# Fitting a minibinder to the strands of a YmaF family protein

This site on a YmaF family protein poses two chemical problems at once. Its strands and loops offer backbone groups that need well-aligned hydrogen-bond partners, while leucine, isoleucine, proline and aromatic side chains call for close nonpolar packing. An 83-residue minibinder has to reconcile the two.

Target sequence: MKQPVIGILYHADPPTSGEPRNEDHTHELYLIEWDGRPPHVHDFAGITSFDAGHRHRYAGTTGPAPSGVPHTHDYYTVTTLNQGHTHVLQGRTGPAVPLPGGGHYHLFAGVSTVNGRPPHTHHYRGRTGHAHP

Starting binder: LIYIARREVTRDGDRATITLYAEDGRTVRYRLRVYRQSPSRRRSLIIAAADADVSDDGYLIIPLRFDDGTRYLAVIPLRELFQ

The predicted pose of the binder on its target:
Amino acid sequence: MKQPVIGILYHADPPTSGEPRNEDHTHELYLIEWDGRPPHVHDFAGITSFDAGHRHRYAGTTGPAPSGVPHTHDYYTVTTLNQGHTHVLQGRTGPAVPLPGGGHYHLFAGVSTVNGRPPHTHHYRGRTGHAHP
Amino acid sequence: LIYIARREVTRDGDRATITLYAEDGRTVRYRLRVYRQSPSRRRSLIIAAADADVSDDGYLIIPLRFDDGTRYLAVIPLRELFQ
Repeated sequence: MKQPVIGILYHADPPTSGEPRNEDHTHELYLIEWDGRPPHVHDFAGITSFDAGHRHRYAGTTGPAPSGVPHTHDYYTVTTLNQGHTHVLQGRTGPAVPLPGGGHYHLFAGVSTVNGRPPHTHHYRGRTGHAHP
Repeated sequence: LIYIARREVTRDGDRATITLYAEDGRTVRYRLRVYRQSPSRRRSLIIAAADADVSDDGYLIIPLRFDDGTRYLAVIPLRELFQ
């Protein structure tokens, strides 16, 4: 069974000028095989669950992902300011869901970061809009 | 927001090293070592990353090609590089 490439390692050499020496940094990233088409994104918007006496609205654009292959998108957005605070919504979408007429969307769901007085979270879920470059 | 002024690709055995420079075009911000891992294949070199770009929404996008002609896309949220 064929496996995707699943790793990128960072090595940070010392800066060439003007900066202190750094120790190596290592990150592992997932490479996705693709057909070379331009990557795409999706817009999304919604309203969180009602918690701690209020809701927040949110809107954003996913990170890019390869076209023409199975994929998901990273997302990151900050909600509206309500009751004196915001929350971060971040994660990855589900897989592409094909539309009968062509194109696709993704489902997403999660729990926000903790914020507010008293500290609380909100749940959120939805689906993205159309893919676009 | 993070700006990558240019990148440079060198080969190092079975891996490619992509050097990412800050706005001054001289200060190394990161070196990315990229390789293909496959349980059923011999190792392949990374042969192209010249078209790396940063999206308006803060994602580093690196198109890659291996020597067997397969293509990959690496997508890195910049917020993860500068924690």

Every structure here, like every gain, loss or tie, is computed rather than measured. Each mutant is made from the running best and compared with it, and mutations always refer to the binder.

## Arg71Glu and Leu73Ala

With Arg71Glu and Leu73Ala in strand 6, predicted affinity falls sharply. Originally, binder Arg71 and Leu73 form backbone hydrogen bonds with target Trp34 and Ile32, respectively, and the leucine rests against target Trp34 and Pro66. The mutant has no reliable placement, so the charge reversal and the smaller side chain both remain suspects.

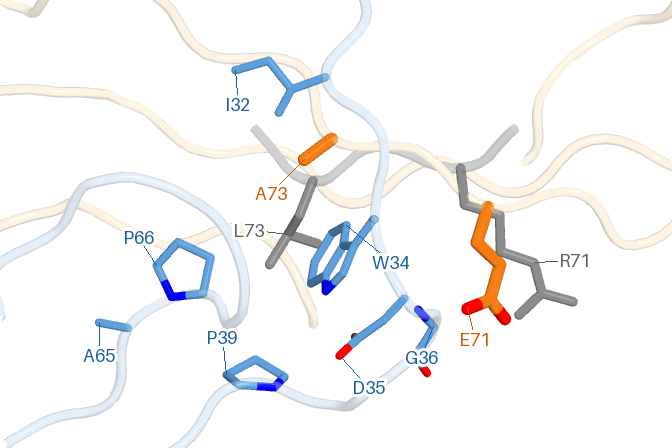
Leu73Ala and Arg71Glu near target Ile32, Trp34 and Pro66, with old side chains gray, new ones orange and target residues blue. Dashes in these pictures mark polar contacts in a single prediction; some don't hold up in repeat predictions, and the text doesn't count them.

## Tyr72Phe, Leu73Tyr and Ala74Phe

The strand 6 trio Tyr72Phe, Leu73Tyr and Ala74Phe is expected to hurt binding badly. Binder Tyr72 had nestled among target Val5, Leu31, Ile32 and Glu33, while binder Ala74 grazed target Leu31. Two extra rings may crowd this strand, but no dependable complex emerges to show it.

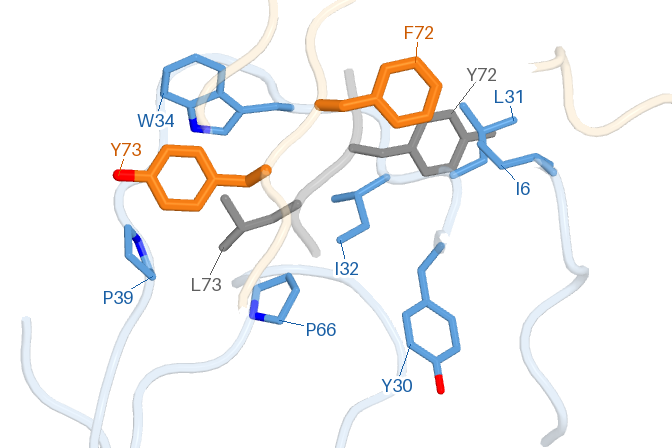
Tyr72Phe and Leu73Tyr beside target Leu31, Ile32, Trp34 and Pro66.

## Arg33Pro and Leu81Ile

Arg33Pro in strand 3 and Leu81Ile in the helix leave computed binding about level. The proline meets target Ile8 and Tyr10, where arginine only brushed Ile8 and Leu9, and the isoleucine skims target His11 and His27. These contacts bring no clear advantage, and the starting design remains the running best.

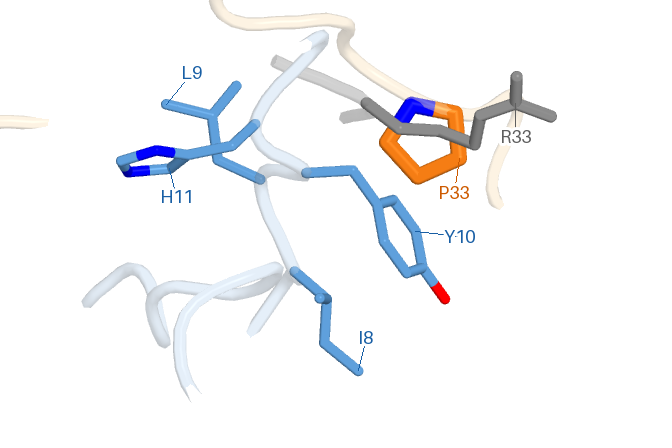
Arg33Pro beside target Ile8, Leu9 and Tyr10.

## Leu32Arg, Arg33Ile and Pro39Asp

Computed binding goes down with Leu32Arg, Arg33Ile and Pro39Asp. The two strand 3 residues had only glancing contacts around target Ile8 and Leu9, and the loop proline had no lasting ones. Arginine at 32 may suit that greasy surface poorly, though the mutant's position is uncertain.

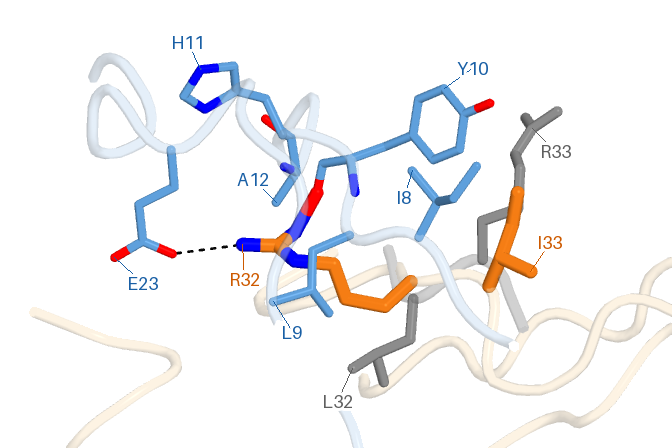
Leu32Arg and Arg33Ile along target Ile8 through Ala12.

## Leu73Ala and Val75His

Pairing Leu73Ala with Val75His is expected to reduce affinity greatly. Both strand 6 residues originally cover target prolines, the leucine Pro66 and the valine Pro64. Shrinking one and making the other polar plausibly spoils that cover, and no trustworthy bound arrangement is found.

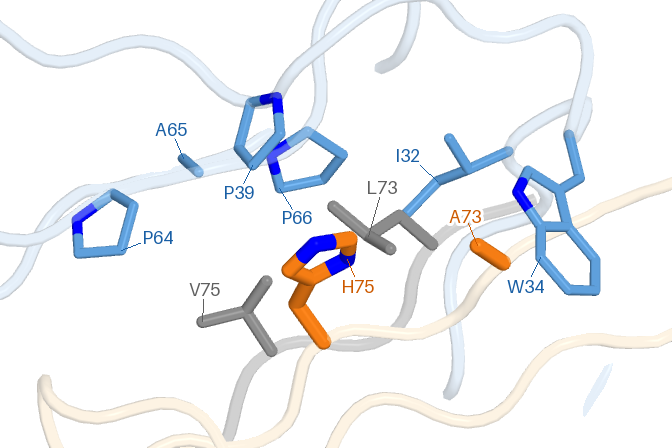
Leu73Ala and Val75His near target Trp34, Pro64 and Pro66.

## Gly13Arg and Leu73Ile

With Gly13Arg and Leu73Ile, predicted affinity rises. In strand 6, isoleucine preserves the backbone bond to target Ile32 and the packing against Trp34 and Pro66, while binder Pro77 now reaches target Asp74. The loop arginine finds no steady partner. Isoleucine's preference for strands may help, but neither mutation is tested alone. Both carry forward.

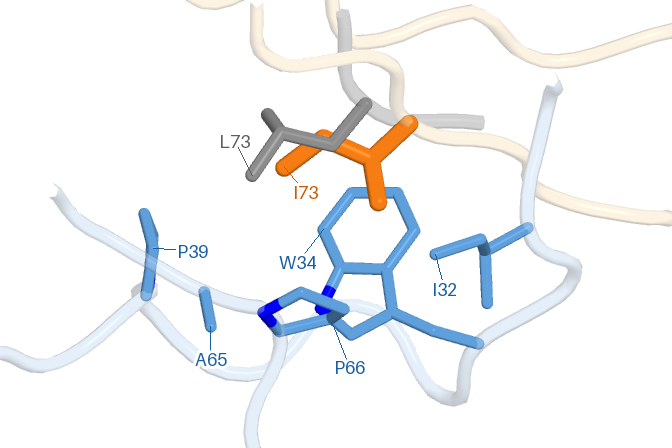
Leu73Ile among target Ile32, Trp34 and Pro66.

## Tyr30Arg

Tyr30Arg, in strand 3, is expected to enhance affinity. The tyrosine hardly reached target Tyr10 and His11, whereas arginine lies against His11, perhaps because its long, flexible chain fits more easily. Binder Arg31 moves its backbone bond from target Tyr10 to Ala12, and binder Arg15 gains a hydrogen bond to target Tyr10. Despite some lost packing elsewhere, this becomes the running best.

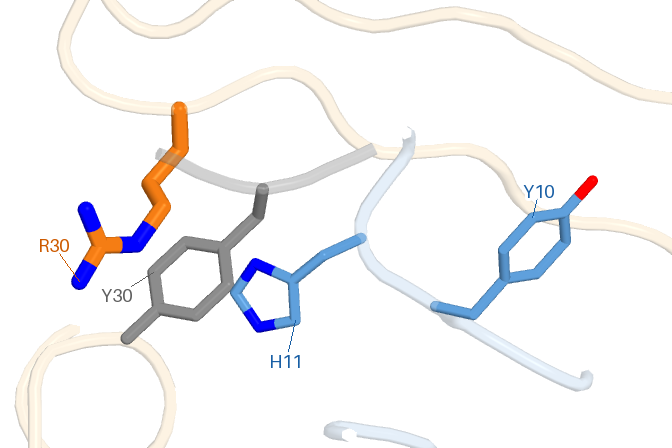
Tyr30Arg beside target Tyr10 and His11.

## Arg33Leu and Tyr35Phe

Arg33Leu plus Tyr35Phe is far inferior by the score. In the running best, these strand 3 positions make backbone bonds to target Tyr10 and Ile8, respectively. Their replacements touch target Leu9 and Leu29 instead, and the bonds pass to binder Leu32 and Val34. The strand appears to slip into a less favorable alignment.

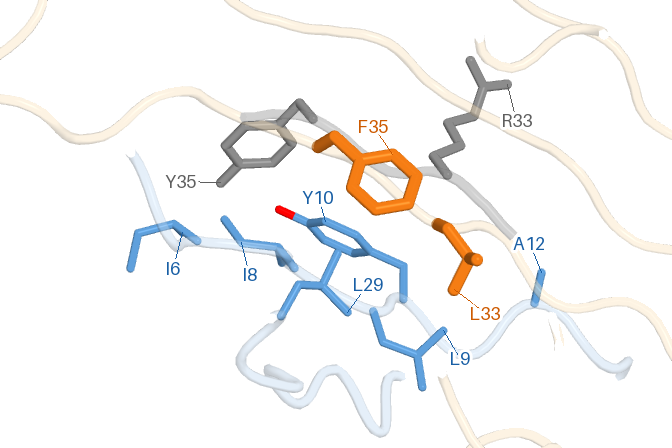
Tyr35Phe and Arg33Leu with target Ile8, Leu9, Tyr10 and Leu29.

## Leu64Asp, Thr70Leu and Ala74Val

Leu64Asp, Thr70Leu and Ala74Val send computed binding steeply down. The strand 5 leucine had contacted target Leu31; in strand 6, the alanine sat against target Leu29 and the threonine grazed Glu33. Charge or bulk beside those target leucines could be responsible, but the mutant cannot be placed with confidence.

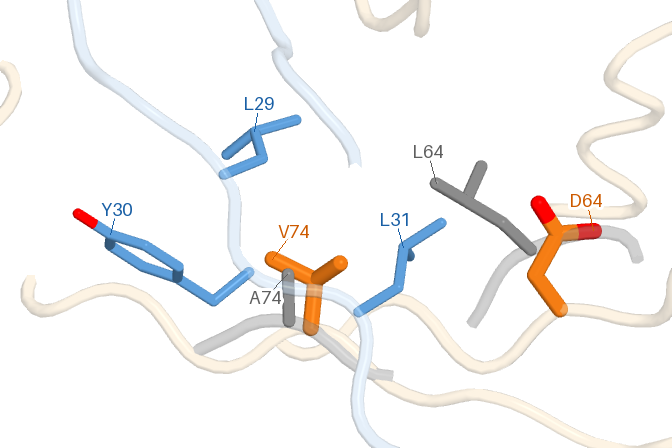
Ala74Val and Leu64Asp near target Leu29, Tyr30 and Leu31.

## Arg15Leu and Leu32Val

Predicted affinity falls a long way with Arg15Leu and Leu32Val. In strand 2, leucine cannot supply the arginine's hydrogen bond to target Tyr10. In strand 3, the shorter valine keeps target Leu9 but loses His11. Either loss could matter.

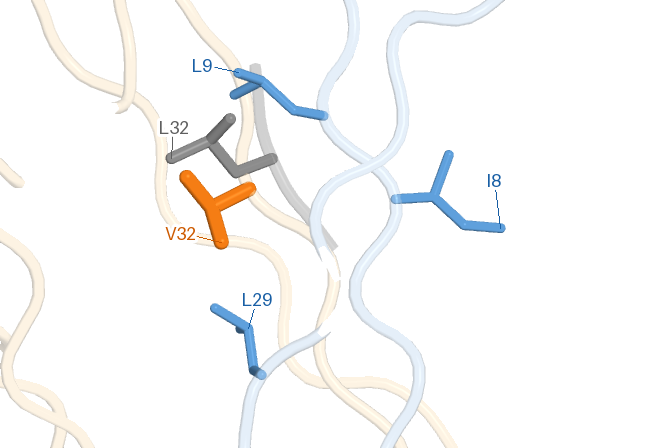
Leu32Val near target Ile8, Leu9 and Leu29, with the old binder laid onto the new pose.

## Arg33Glu, Leu64Ser and Ile76Val

Together, Arg33Glu, Leu64Ser and Ile76Val are expected to hurt binding. Position 33 shifts its backbone bond from target Tyr10 to Leu9 and gives up its packing. Serine retains little contact with target Leu31, and the strand 6 valine keeps target Leu29 but not His27. All three shorter side chains thus cover less of the target.

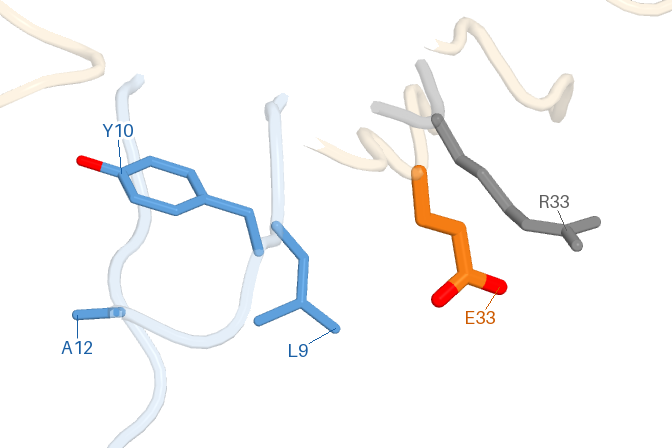
Arg33Glu beside target Leu9, Tyr10 and Ala12.

## Arg11Ala, Asp12Ala and Pro63Asp

Computed binding goes up with Arg11Ala, Asp12Ala and Pro63Asp. The two strand 1 positions have no persistent target contact before or after, and the strand 5 aspartate leans on target Trp34 as proline did, so the local contacts do not explain the gain. Elsewhere, binder Thr70, Ile73 and Ile76 add packing against target Glu33, Ile32 and Leu9, respectively, while binder Leu64 releases target Leu31. All three mutations are kept.

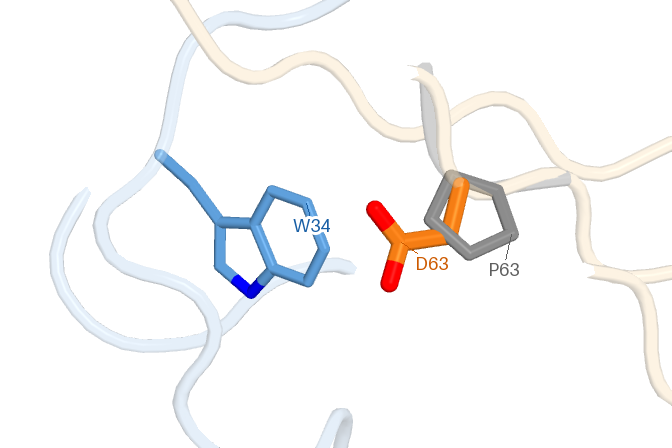
Pro63Asp next to target Trp34.

## Arg31His and Tyr59His

The Arg31His and Tyr59His mutant is far inferior by the score. In strand 3, histidine keeps the backbone bond to target Ala12 but no longer packs there. In strand 5, histidine reproduces the tyrosine's contacts with target Gly63, Pro64 and Asp74, hydrogen bond included. Such modest changes leave the size of the drop unexplained.

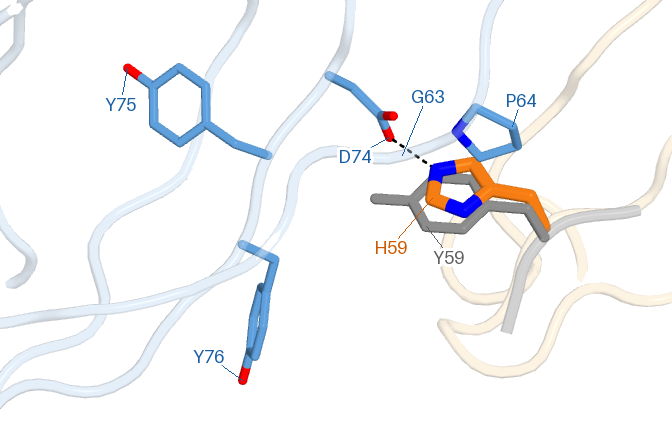
Tyr59His among target Gly63, Pro64 and Asp74.

## Arg30Met, Val34Thr and Tyr35Phe

Arg30Met, Val34Thr and Tyr35Phe, all in strand 3, are expected to reduce affinity. The binder shifts: position 30 trades target His11 for Leu9, the more polar position 34 leaves Leu9, and position 35 bonds to the backbone of target Ile6 instead of Ile8. Altered strand alignment is again a plausible cause.

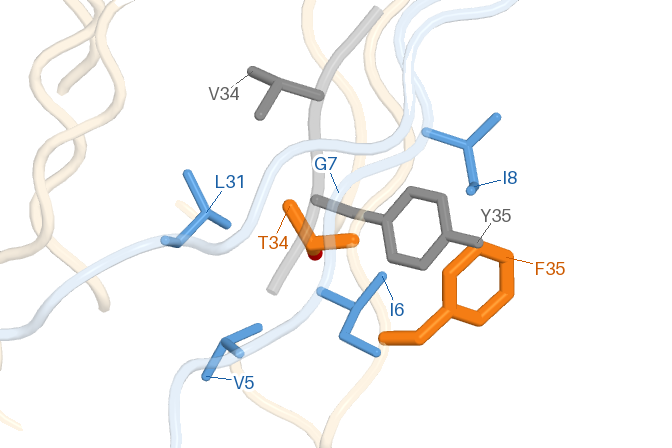
Tyr35Phe and Val34Thr near target Ile6, Ile8 and Leu31, with the old binder laid onto the new pose.

## Arg33Glu and Arg71Lys

With Arg33Glu and Arg71Lys, predicted affinity falls. Both backbone bonds survive, but glutamate loses the packing against target Tyr10 and Ala12, and lysine touches target Trp34 without reaching Gly36. Side-chain coverage seems to matter even when the strands stay paired.

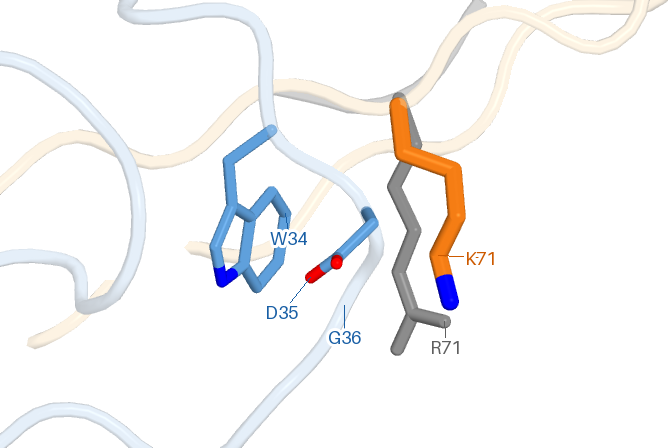
Arg71Lys beside target Trp34, Asp35 and Gly36.

## Ala12Glu, Gln37Ala and Ala74Ile

Ala12Glu, Gln37Ala and Ala74Ile are expected to hurt binding severely. Binder position 12 had no stable contact, but the loop glutamine bonded to the backbone of target Ile6 and lay across Ile6 and Ile8. Trimming it, or enlarging binder Ala74 against target Leu29, might explain why no convincing complex is predicted.

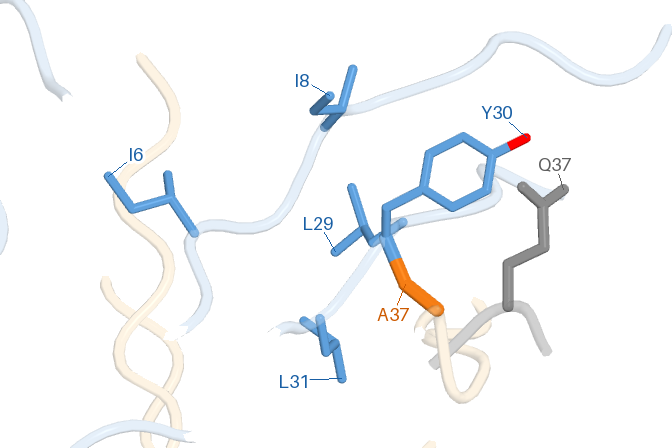
Gln37Ala near target Ile6 and Ile8.

## Arg71Gly

Arg71Gly alone takes computed binding far down. The strand 6 backbone bond to target Trp34 remains, but packing against Trp34 and Gly36 vanishes with the side chain. That lost cover is a likely cause, and glycine's flexibility may also loosen the strand.

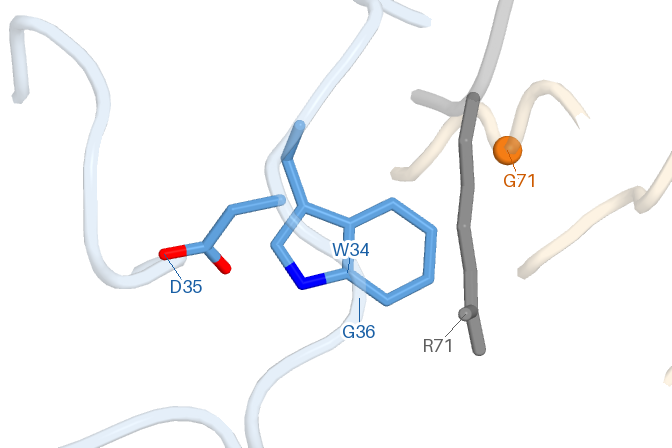
Arg71Gly beside target Trp34, Asp35 and Gly36.

## What this target wants

The overall best design carries Arg11Ala, Asp12Ala, Gly13Arg, Tyr30Arg, Pro63Asp and Leu73Ile. It is far superior to the start by the score, and its interface is confidently predicted.

Final binder: LIYIARREVTAARDRATITLYAEDGRTVRRRLRVYRQSPSRRRSLIIAAADADVSDDGYLIIDLRFDDGTRYIAVIPLRELFQ

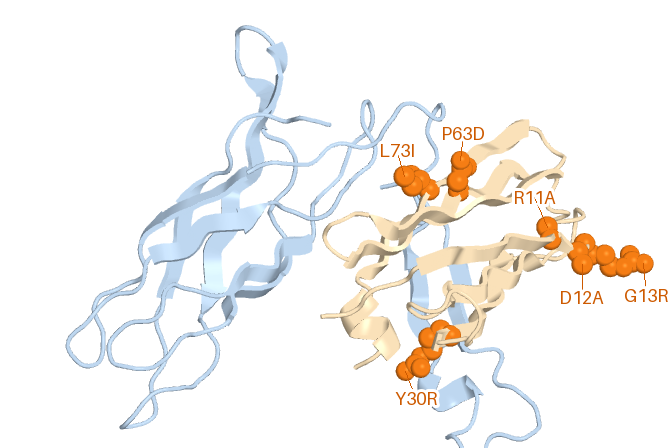
The final complex, with the target pale blue, the binder pale orange and side chains that differ from the start as orange spheres.

The predictions favor two stretches of backbone pairing. Binder Arg31, Arg33, Tyr35 and Gln37 bond to target Ala12, Tyr10, Ile8 and Ile6, respectively, and cover them with long or aromatic side chains. Binder Arg71 and Ile73 do the same for target Trp34 and Ile32. Single mutations give the clearest evidence, favoring arginine over tyrosine at 30 and over glycine at 71.

Around these anchors, the favored binder keeps nonpolar Leu32, Val34 and Ile76 against target Leu9, aromatic Tyr72 against target Leu31, and Tyr59, Ile61 and Val75 around target Pro64. Binder Arg79 adds a salt bridge to target Asp74.

The predictions discourage shifting strand 3 from its final alignment, stripping the side chain at 71, placing alanine or tyrosine at 73, making 64 polar, or enlarging binder Ala74. Apart from position 71, those warnings rest on combined mutations, so the blame for any one residue remains an inference.